A serine on a strand of the bacterial enzyme RuvC leaves its backbone open to hydrogen bonding. RuvC, the crossover junction endodeoxyribonuclease that resolves Holliday junctions, is our target, and our binder is a nanobody. Nobody has made or tested these binders, so every structure and binding outcome here is computed.

Target: MRVLGIDPGTLRTGYGLVEGSRDLVRPLDYGSIATSPRDQLSLRLQKIYDAVRELIAIHRPDWVALETPFLSRNFQSALKLGQSKGVALLAAVHGGIPIAEYTPAQVKSAVTGYGSADKAQIQEMVKRILGLAETPQPADVADALAIALCHIYCHLSREQMGLRP

Starting nanobody: EVQLVESGGGVVQPGGSLRLSCAASGSLYNIRVSAWYRQAPGKQRELVALIFQDGSTDSADSVKGRFTISRVNAKDTVYLQMNSLRPEDTALYYCYMRDQDGYDINFYWGQGTLVTVSS

This is the structural model for those sequences.
């Protein structure tokens, strides 16, 4: 099963492509879509949309996985996250790929075993699980990989227990 | 600034062959993917063939067995060998490269080269 994990953000959107089987997960591709704060927001959102559409066309994932954010105390941060997430969702829909959403706690629990894990714990576990040579320095990349892993583990667990995907 | 420049388009009879080439001007860091897309009049742009950094390739079902993507020097030049051309292959063909600087991806498009297959 091939999963494209997306960690949305208007300045930086992380992506992680992971292929999983019963006994092995491996990274296929990962990186960050960076936009310039000097560009108009519409052009920055277009770059995110275009990039996600290309990742889908090139890698043909079975699923796109995203994080459902906690309610933000900061209205502007919530608005920006909604904008970047919205274009990523639309790209997945236009690419014909089913979408799964997970809370931050679900992602943390799936990767580390507990829902209160900090950033460093997530990054280290992503590195170990995927056999990466180094921890991805932009946290958005590690988070996107974690989101993809979360879906693989949750989906495989459902199939193992005979539950619907 | 990086620019991709395509060449090799033209008019050819059905059953004929063409070889498209694409060269990057400027400096690229680490090309992860090179591809050819095409857009026929009134249609959506579609992926035709791609080559990954590790040399593995893939192509659309409509061109499998007829089109072959390849590259020279791994980084700077990509080719599309188009054999057994059909009228439905008539389109503007675009080169695409995805470059990666550290973790930051950059993607580049060429201006396109026209391929016309007609009797």
């Amino acid at each position: 099963m091939r999963v494209l994990g997306i960690d949305p953000g208007t300045l930086r959107t992380g992506y992680g492509l992971v292929e999983g089987s019963r006994d092995l997960v491996r990274p296929l591709d990962y990186g960050s879509i960076a936009t310039s704060p000097r560009d108009q927001l519409s052009l920055r959102l277009q770059k995110i949309y275009d990039a996600v559409r290309e990742l889908i066309a090139i890698h043909r994932p079975d699923w796109v996985a995203l994080e459902t954010p906690f309610l933000s105390r900061n209205f502007q941060s919530a608005l920006k996250l909604g904008q970047s997430k919205g274009v990523a969702l639309l790209a997945a829909v236009h690419g014909g790929i089913p979408i799964a959403e997970y809370t931050p706690a679900q992602v943390k629990s799936a990767v580390t075993g507990y829902g209160s894990a900090d950033k460093a714990q997530i990054q280290e576990m992503v590195k170990r699980i995927l056999g990466l040579a180094e921890t991805p320095q932009p946290a958005d990349v590690a988070d996107a990989l974690a989101i993809a892993l979360c879906h693989i583990y949750c989906h495989l667990s459902r199939e193992q227990m005979g539950l619907r995907p | 600034e990086v620019q991709l420049v395509e060449s090799g388009g033209g008019v050819v009879q059905p059953g004929g062959s063409l070889r498209l080439s694409c060269a990057a001007s400027g400096s690229l860091y680490n090309i992860r993917v090179s591809a050819w897309y095409r857009q026929a009049p009134g249609k959506q742009r579609e992926l035709v063939a791609l080559i990954f950094q590790d040399g593995s390739t893939d192509s659309a079902d409509s061109v499998k067995g007829r089109f072959t993507i390849s590259r020279v020097n791994a980084k700077d030049t990509v080719y599309l060998q188009m054999n057994s051309l059909r009228p439905e292959d008539t389109a503007l063909y675009y080169c695409y490269m995805r470059d990666q600087d550290g973790y930051d991806i950059n993607f580049y498009w060429g201006q396109g080269t026209l391929v016309t297959v007609s009797s």

Numbering is sequential along each chain, with no antibody scheme. The serine is target Ser32, whose backbone pairs with binder Tyr103 and Ile105 in CDR3. Nearby, target Asp29 forms salt bridges with binder Arg32 and Arg98, while binder side chains gather around target Glu54 and Ile58 on a neighbouring helix. Each mutant is built on the best design so far, the template.

## Mutant 1

Is binding gained or reduced with S56T/R98T/I105P?

Prediction: Greatly reduced. In the template, Arg98 engages target Asp29 and His59, Ile105 lies against target Tyr15 and Ile33, and Ser56 has no lasting partner. The mutant cannot be placed reliably. Proline lacks the amide hydrogen used in strand pairing, which may disrupt the link to target Ser32, but no mutation is tested alone.

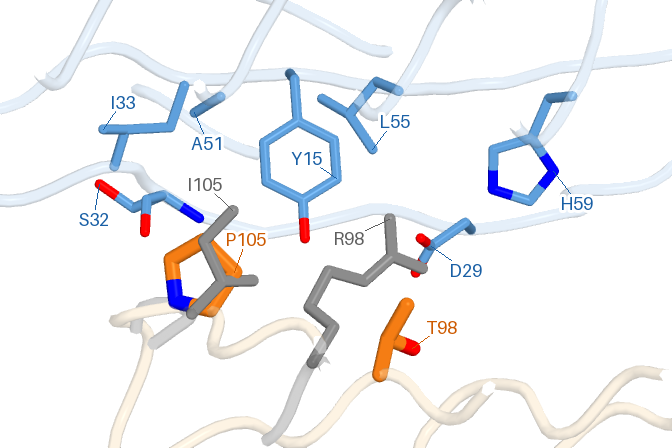
I105P and R98T near target Tyr15, Asp29 and Ser32, with old side chains gray, new ones orange and target residues blue. Only one of the repeated predictions is pictured each time, with dashes for its possible hydrogen bonds; the description keeps to bonds found in a majority of the models.

## Mutant 2

For binding to RuvC, is R32L/S59Y/I105V an upgrade or a downgrade?

Prediction: A severe downgrade, with no dependable pose. Leucine cannot reproduce binder Arg32's salt bridge to target Asp29, and valine offers target Tyr15 and Ile33 less surface than Ile105 does. Either could matter, as could the added bulk at binder Ser59, previously without a steady contact.

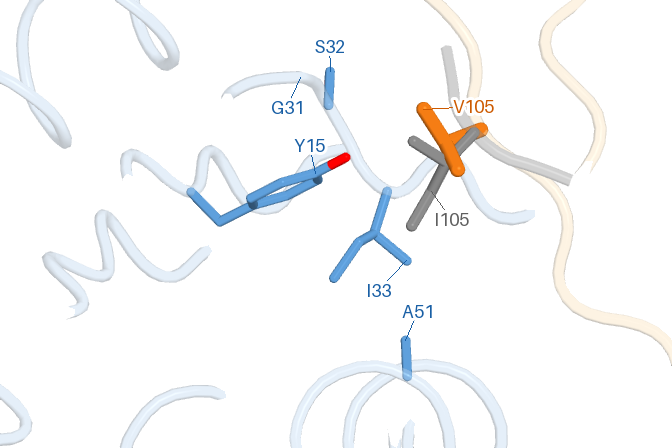
I105V beside target Tyr15, Ser32 and Ile33.

## Mutant 3

How would you characterise the impact of N30D/R98I on the bound state?

Prediction: It is strongly destabilised, leaving its geometry uncertain. Binder Asn30 has no regular partner, whereas Arg98 bonds to target Asp29 and His59. Both mutations make the binder more negative, which may suit this acidic spot poorly.

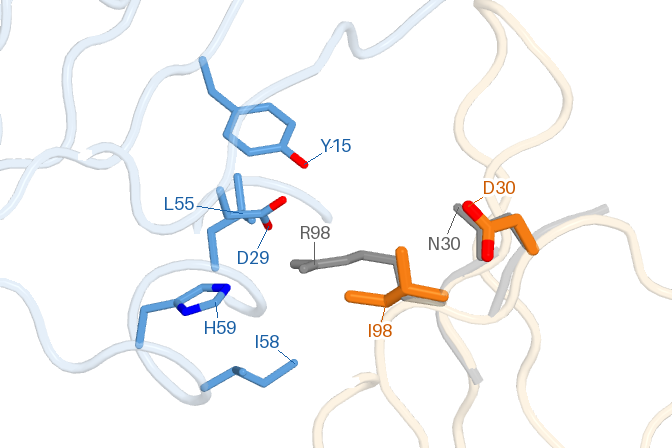
R98I and N30D laid onto the template's pose, near target Asp29, Ile58 and His59.

## Mutant 4

What binding outcome do you expect from G102D/Y103S relative to the template?

Prediction: Likely much impaired. Binder Tyr103 rests on target Tyr30, Pro136, Pro138 and Val141 and pairs with target Ser32. The mutant sits differently: Ser103 makes a backbone hydrogen bond to target Lys47, and Asp102, replacing an unengaged glycine, only grazes target Ala34. Losing the ring, the glycine's flexibility or both may reposition the loop.

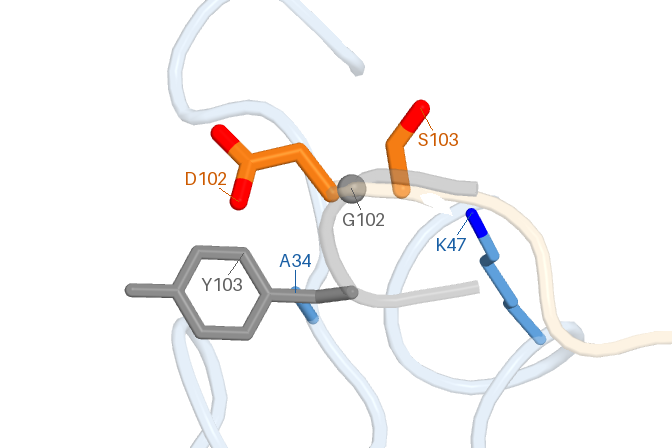
Y103S and G102D near target Ala34 and Lys47, with the old binder laid onto the new pose.

## Mutant 5

Does F52W/Y103L/D104W strengthen or weaken binding?

Prediction: It weakens it sharply. The template sets Phe52 against target Ile58 and His59, Tyr103 against target Pro136 and Pro138, and Asp104 in a salt bridge with target Arg12. No convincing arrangement emerges for the mutant, so we can only suspect the lost charge or crowding by the tryptophans.

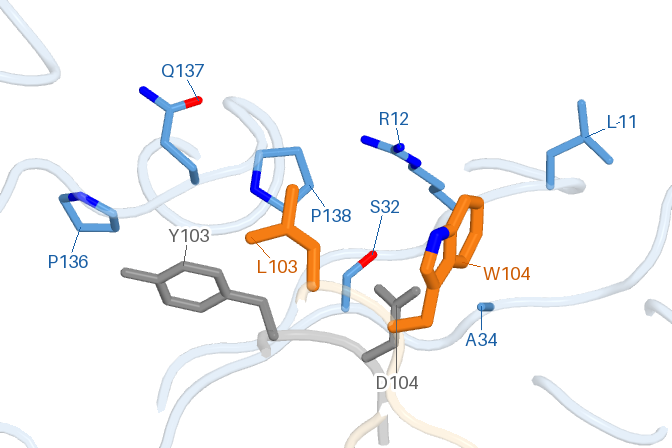
Y103L and D104W near target Arg12, Ser32 and Pro138.

## Mutant 6

Is D58A/Y96H/F107Y a step up or down for binding?

Prediction: A long step down, with no trustworthy pose. Binder Asp58 has no steady contact, but Tyr96 covers target Glu54 and Ile58, and Phe107 covers target Lys47, Asp50 and Ala51. Both replacement rings are more polar and may fit this helix face less well.

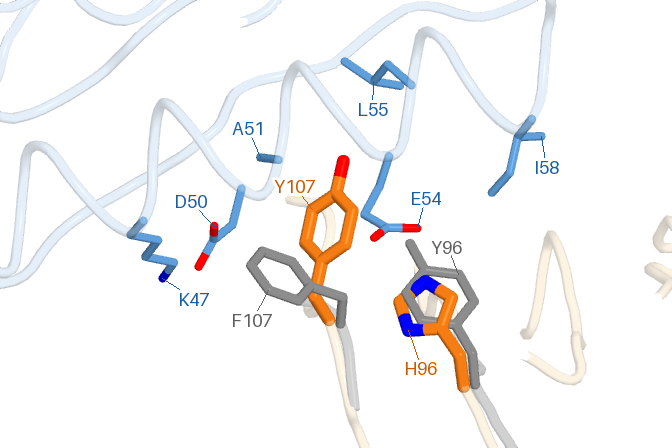
F107Y and Y96H beside target Ala51, Glu54 and Ile58.

## Mutant 7

What does V33I/D104N/N106K do to the bound state?

Prediction: It destabilises it badly. In the template, Val33 touches target Ile58, Asp104 pairs with target Arg12, and Asn106 brushes target Lys47. The mutant's placement is unresolved, but removing an acid and adding a lysine near those positive target residues is plausibly unfavourable.

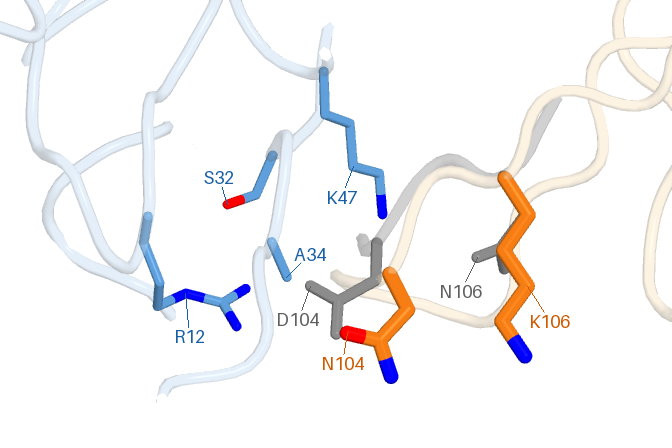
D104N and N106K laid onto the template's pose, near target Arg12 and Lys47.

## Mutant 8

How should F52Y/D58Y/R98Q bind compared with the template?

Prediction: Likely far worse, with no reliable pose to inspect. Binder Phe52, against target Ile58 and His59, acquires a hydroxyl, and the unengaged Asp58 becomes a large ring. Glutamine can hydrogen-bond but cannot keep Arg98's salt bridge to target Asp29. These effects cannot be separated here.

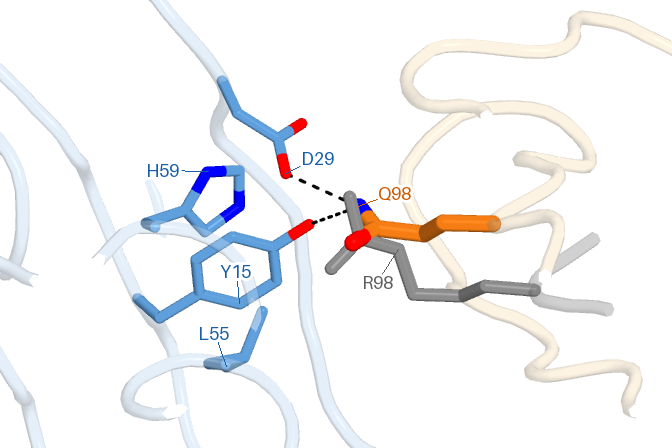
R98Q near target Tyr15, Asp29 and His59.

## Mutant 9

Is binding gained or lost with L50M/Y96N/Q100F?

Prediction: Much is lost, and the mutant finds no clear position. Binder Leu50 and Tyr96 both lean on target Ile58, while Gln100 hydrogen-bonds to the backbone of target Tyr30. Asparagine gives up an aromatic surface and phenylalanine a polar tip, either of which might hurt, as might methionine's flexibility.

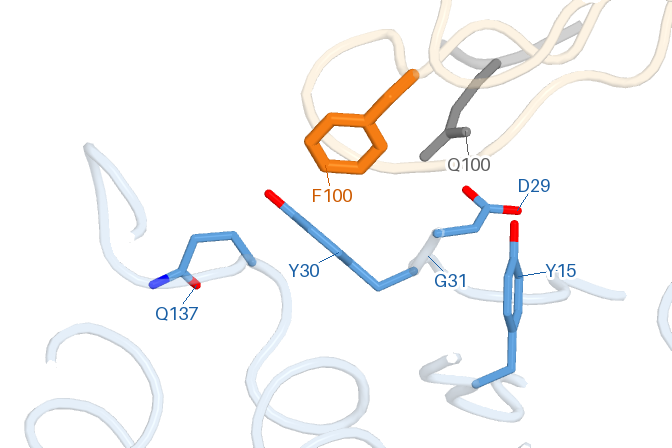
Q100F beside target Asp29, Tyr30 and Gly31.

## Mutant 10

Would you call F52Y/D54N/S56V an upgrade or a downgrade for binding?

Prediction: An upgrade, making this the new template. The pose shifts. Where Phe52 lay on target Ile58 and His59, Tyr52 hydrogen-bonds to target Arg2 and His59 and nestles against target Leu17, Leu28 and Asp29. Previously idle binder positions join in: Asn54 bonds to the backbone of target Pro27, and Val56 meets target Arg26 and Leu28.

Binder Arg32 trades its salt bridge with target Asp29 for contact with target Tyr30, and binder Tyr37 loses its bond to target Glu54. Wider coverage of the strands seems to outweigh such losses, with credit going to the set.

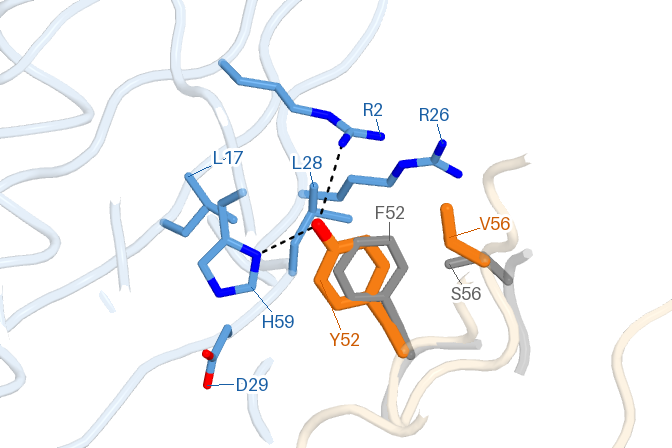
F52Y and S56V near target Arg2, Arg26, Leu28 and His59, with the old binder laid onto the new pose.

## Mutant 11

How does the bound state respond to R98T/Q100L/N106Q?

Prediction: It is stabilised, and all three mutations enter the template. Thr98 gives up arginine's bonds to target Tyr15 and Asp29. Leu100 stays against target Gly31 without glutamine's bond to the target Ser32 backbone, and binder position 106 remains unengaged.

Meanwhile, binder Arg32 recovers its salt bridge to target Asp29, and binder Val33 and Leu47 reach target Ile58. Perhaps one arginine serves that aspartate well enough in this pose. R98T also appears in mutant 1, so judge a mutation with its context.

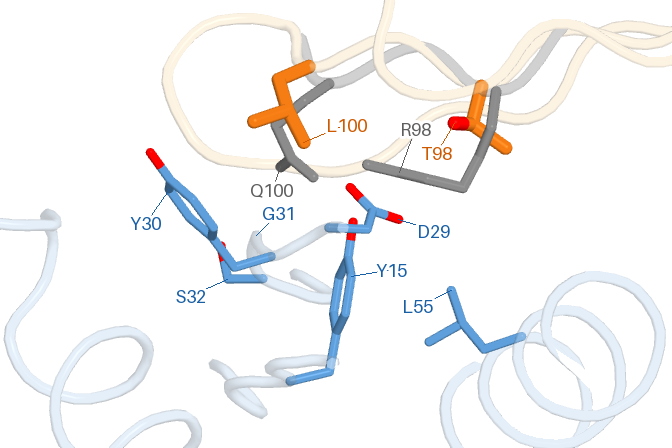
Q100L and R98T near target Tyr15, Asp29 and Gly31.

## Mutant 12

What is the expected binding of L100H/I105V relative to this template?

Prediction: Likely impaired. His100 exchanges leucine's contact with target Gly31 for hydrogen bonds to target Tyr15 and the Tyr30 backbone, while Val105 keeps isoleucine's partners. However, binder Arg32 loses its salt bridge to target Asp29. That loss, or valine's smaller surface, may outweigh the new bonds.

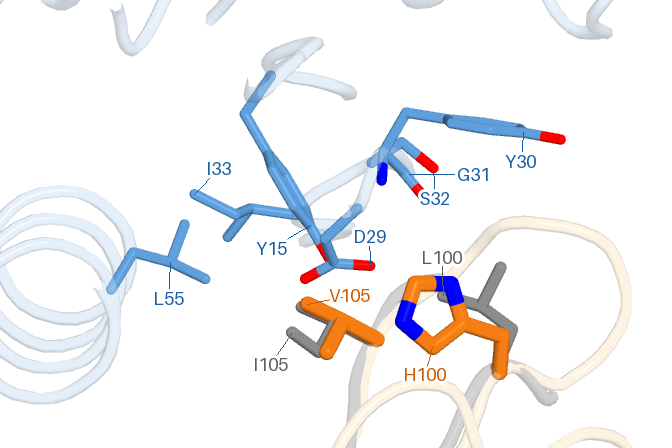
I105V and L100H near target Tyr15, Tyr30 and Ile33.

## Mutant 13

Does binding rise or fall with Y52F/L100Q?

Prediction: It falls steeply. Both mutations restore starting residues. Phe52 keeps tyrosine's packing but cannot hydrogen-bond to target His59. Gln100 regains its bond to the target Ser32 backbone, while binder Tyr103 loses its pairing there. The missing hydroxyl is a reasonable suspect, though the CDR3 rearrangement may contribute.

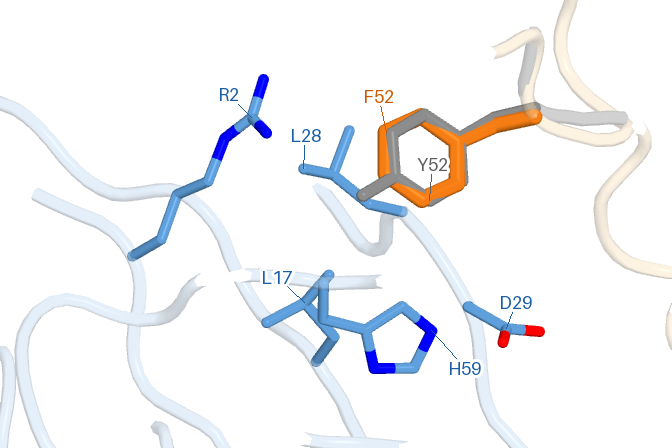
Y52F among target Arg2, Leu17, Leu28 and His59.

## Mutant 14

As a binder, is Y52L/V56K an upgrade or a downgrade?

Prediction: A major downgrade. Of tyrosine's target partners, Leu52 retains only Leu28. Lys56, replacing the valine on target Arg26 and Leu28, forms a salt bridge with target Glu19 but brings positive charge close to target Arg2 and Arg26. Binder Asp58 also loses the salt bridge it now makes with target Arg2. Poorer packing and repulsion probably combine.

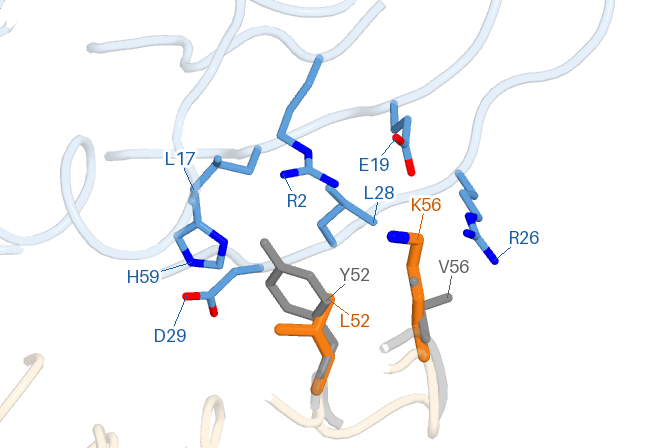
Y52L and V56K near target Arg2, Glu19, Arg26 and Leu28.

## Mutant 15

How would you describe the effect of V33H/D104S/I105L on the complex?

Prediction: It is heavily destabilised, with no credible pose. Histidine puts a polar ring where binder Val33 meets target Ile58. Serine removes the charge that Asp104 presents to target Arg12, and leucine alters Ile105's branching against target Tyr15 and Ile33. Any of these could be responsible.

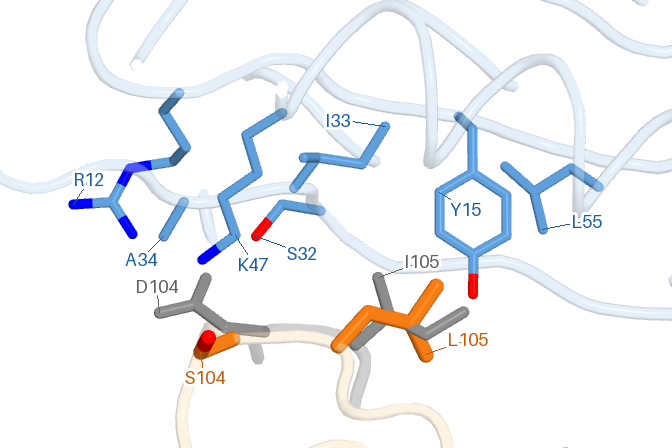
I105L and D104S near target Arg12, Tyr15 and Ser32.

## Mutant 16

What do you expect for binding with T57I/Y103G, against the template?

Prediction: Likely improved, and both mutations are carried forward. Binder position 57 has no lasting contact before or after. Gly103 gives up tyrosine's packing against target Gln137 and Pro138, but its backbone bonds to target Arg12 and Ser32. Binder Asp104 gains a salt bridge to target Lys47 and a bond to the target Ala34 backbone, although packing around target Ile58 thins. Glycine may let the loop settle in a way that serine and leucine, in earlier mutants, do not. An indirect contribution from binder Ile57 remains possible.

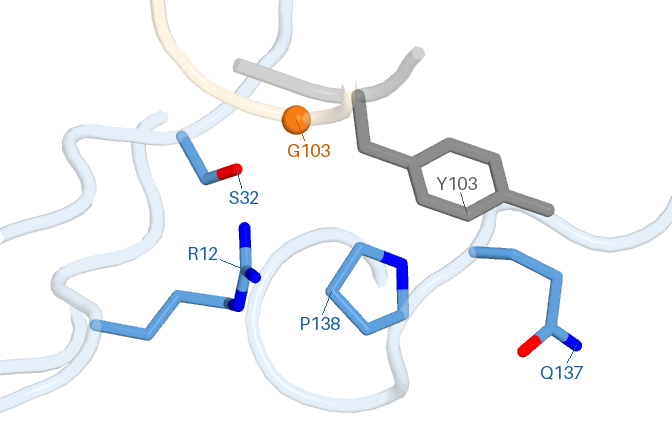
Y103G near target Arg12, Ser32, Gln137 and Pro138.

## Mutant 17

Is binding gained or reduced with L50F/N54Y/D58N?

Prediction: Greatly reduced. Phe50 presses on target Ile58 and His59, where leucine only skimmed Ile58. But Tyr54 swaps asparagine's bond to the target Pro27 backbone for one to target Tyr30, and Asn58 scarcely reaches target Arg2, aspartate's salt-bridge partner. The added packing apparently cannot repay these polar losses.

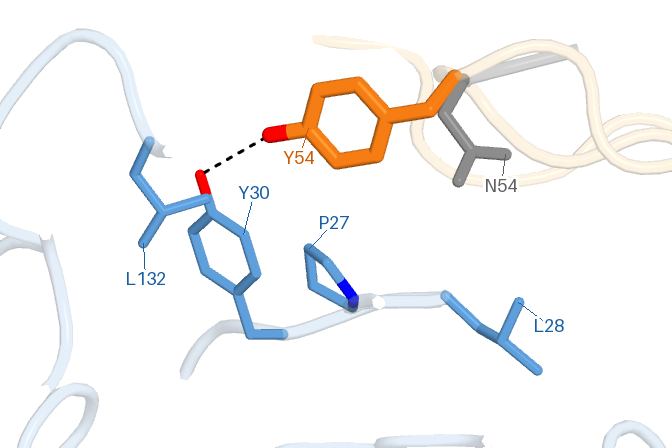
N54Y near target Pro27, Leu28 and Tyr30.

## What RuvC asks of a binder

The best design is mutant 16, predicted to bind far better than the start. It carries F52Y/D54N/S56V/T57I/R98T/Q100L/Y103G/N106Q.

Final nanobody: EVQLVESGGGVVQPGGSLRLSCAASGSLYNIRVSAWYRQAPGKQRELVALIYQNGVIDSADSVKGRFTISRVNAKDTVYLQMNSLRPEDTALYYCYMTDLDGGDIQFYWGQGTLVTVSS

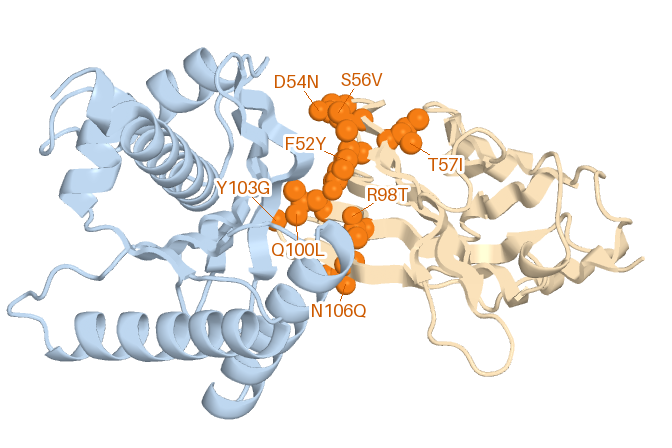
The final complex, with the target pale blue, the binder pale orange and side chains that differ from the start as orange spheres.

The predictions favour a binder that covers the strands and helix together, though grouped mutations make each residue's role an inference. In CDR2, they favour Tyr52, whose ring packs on target Leu17 and Leu28 while it hydrogen-bonds to target Arg2 and His59. Around it go an amide at 54 for the target Pro27 backbone, a small hydrophobic residue at 56 and an acid at 58 for target Arg2. In CDR1, Arg32 answers target Asp29.

In CDR3, they favour leucine at 100, a flexible glycine at 103, an acid at 104 and isoleucine at 105, its backbone paired with target Ser32. The rings of binder Tyr96 and Phe107 cover the helix.

They disfavour combinations that remove the hydroxyl or ring from binder Tyr52, put lysine near the target's positive residues, neutralise binder Arg32, Asp58 or Asp104, replace binder Ile105, or make the helix-facing rings more polar.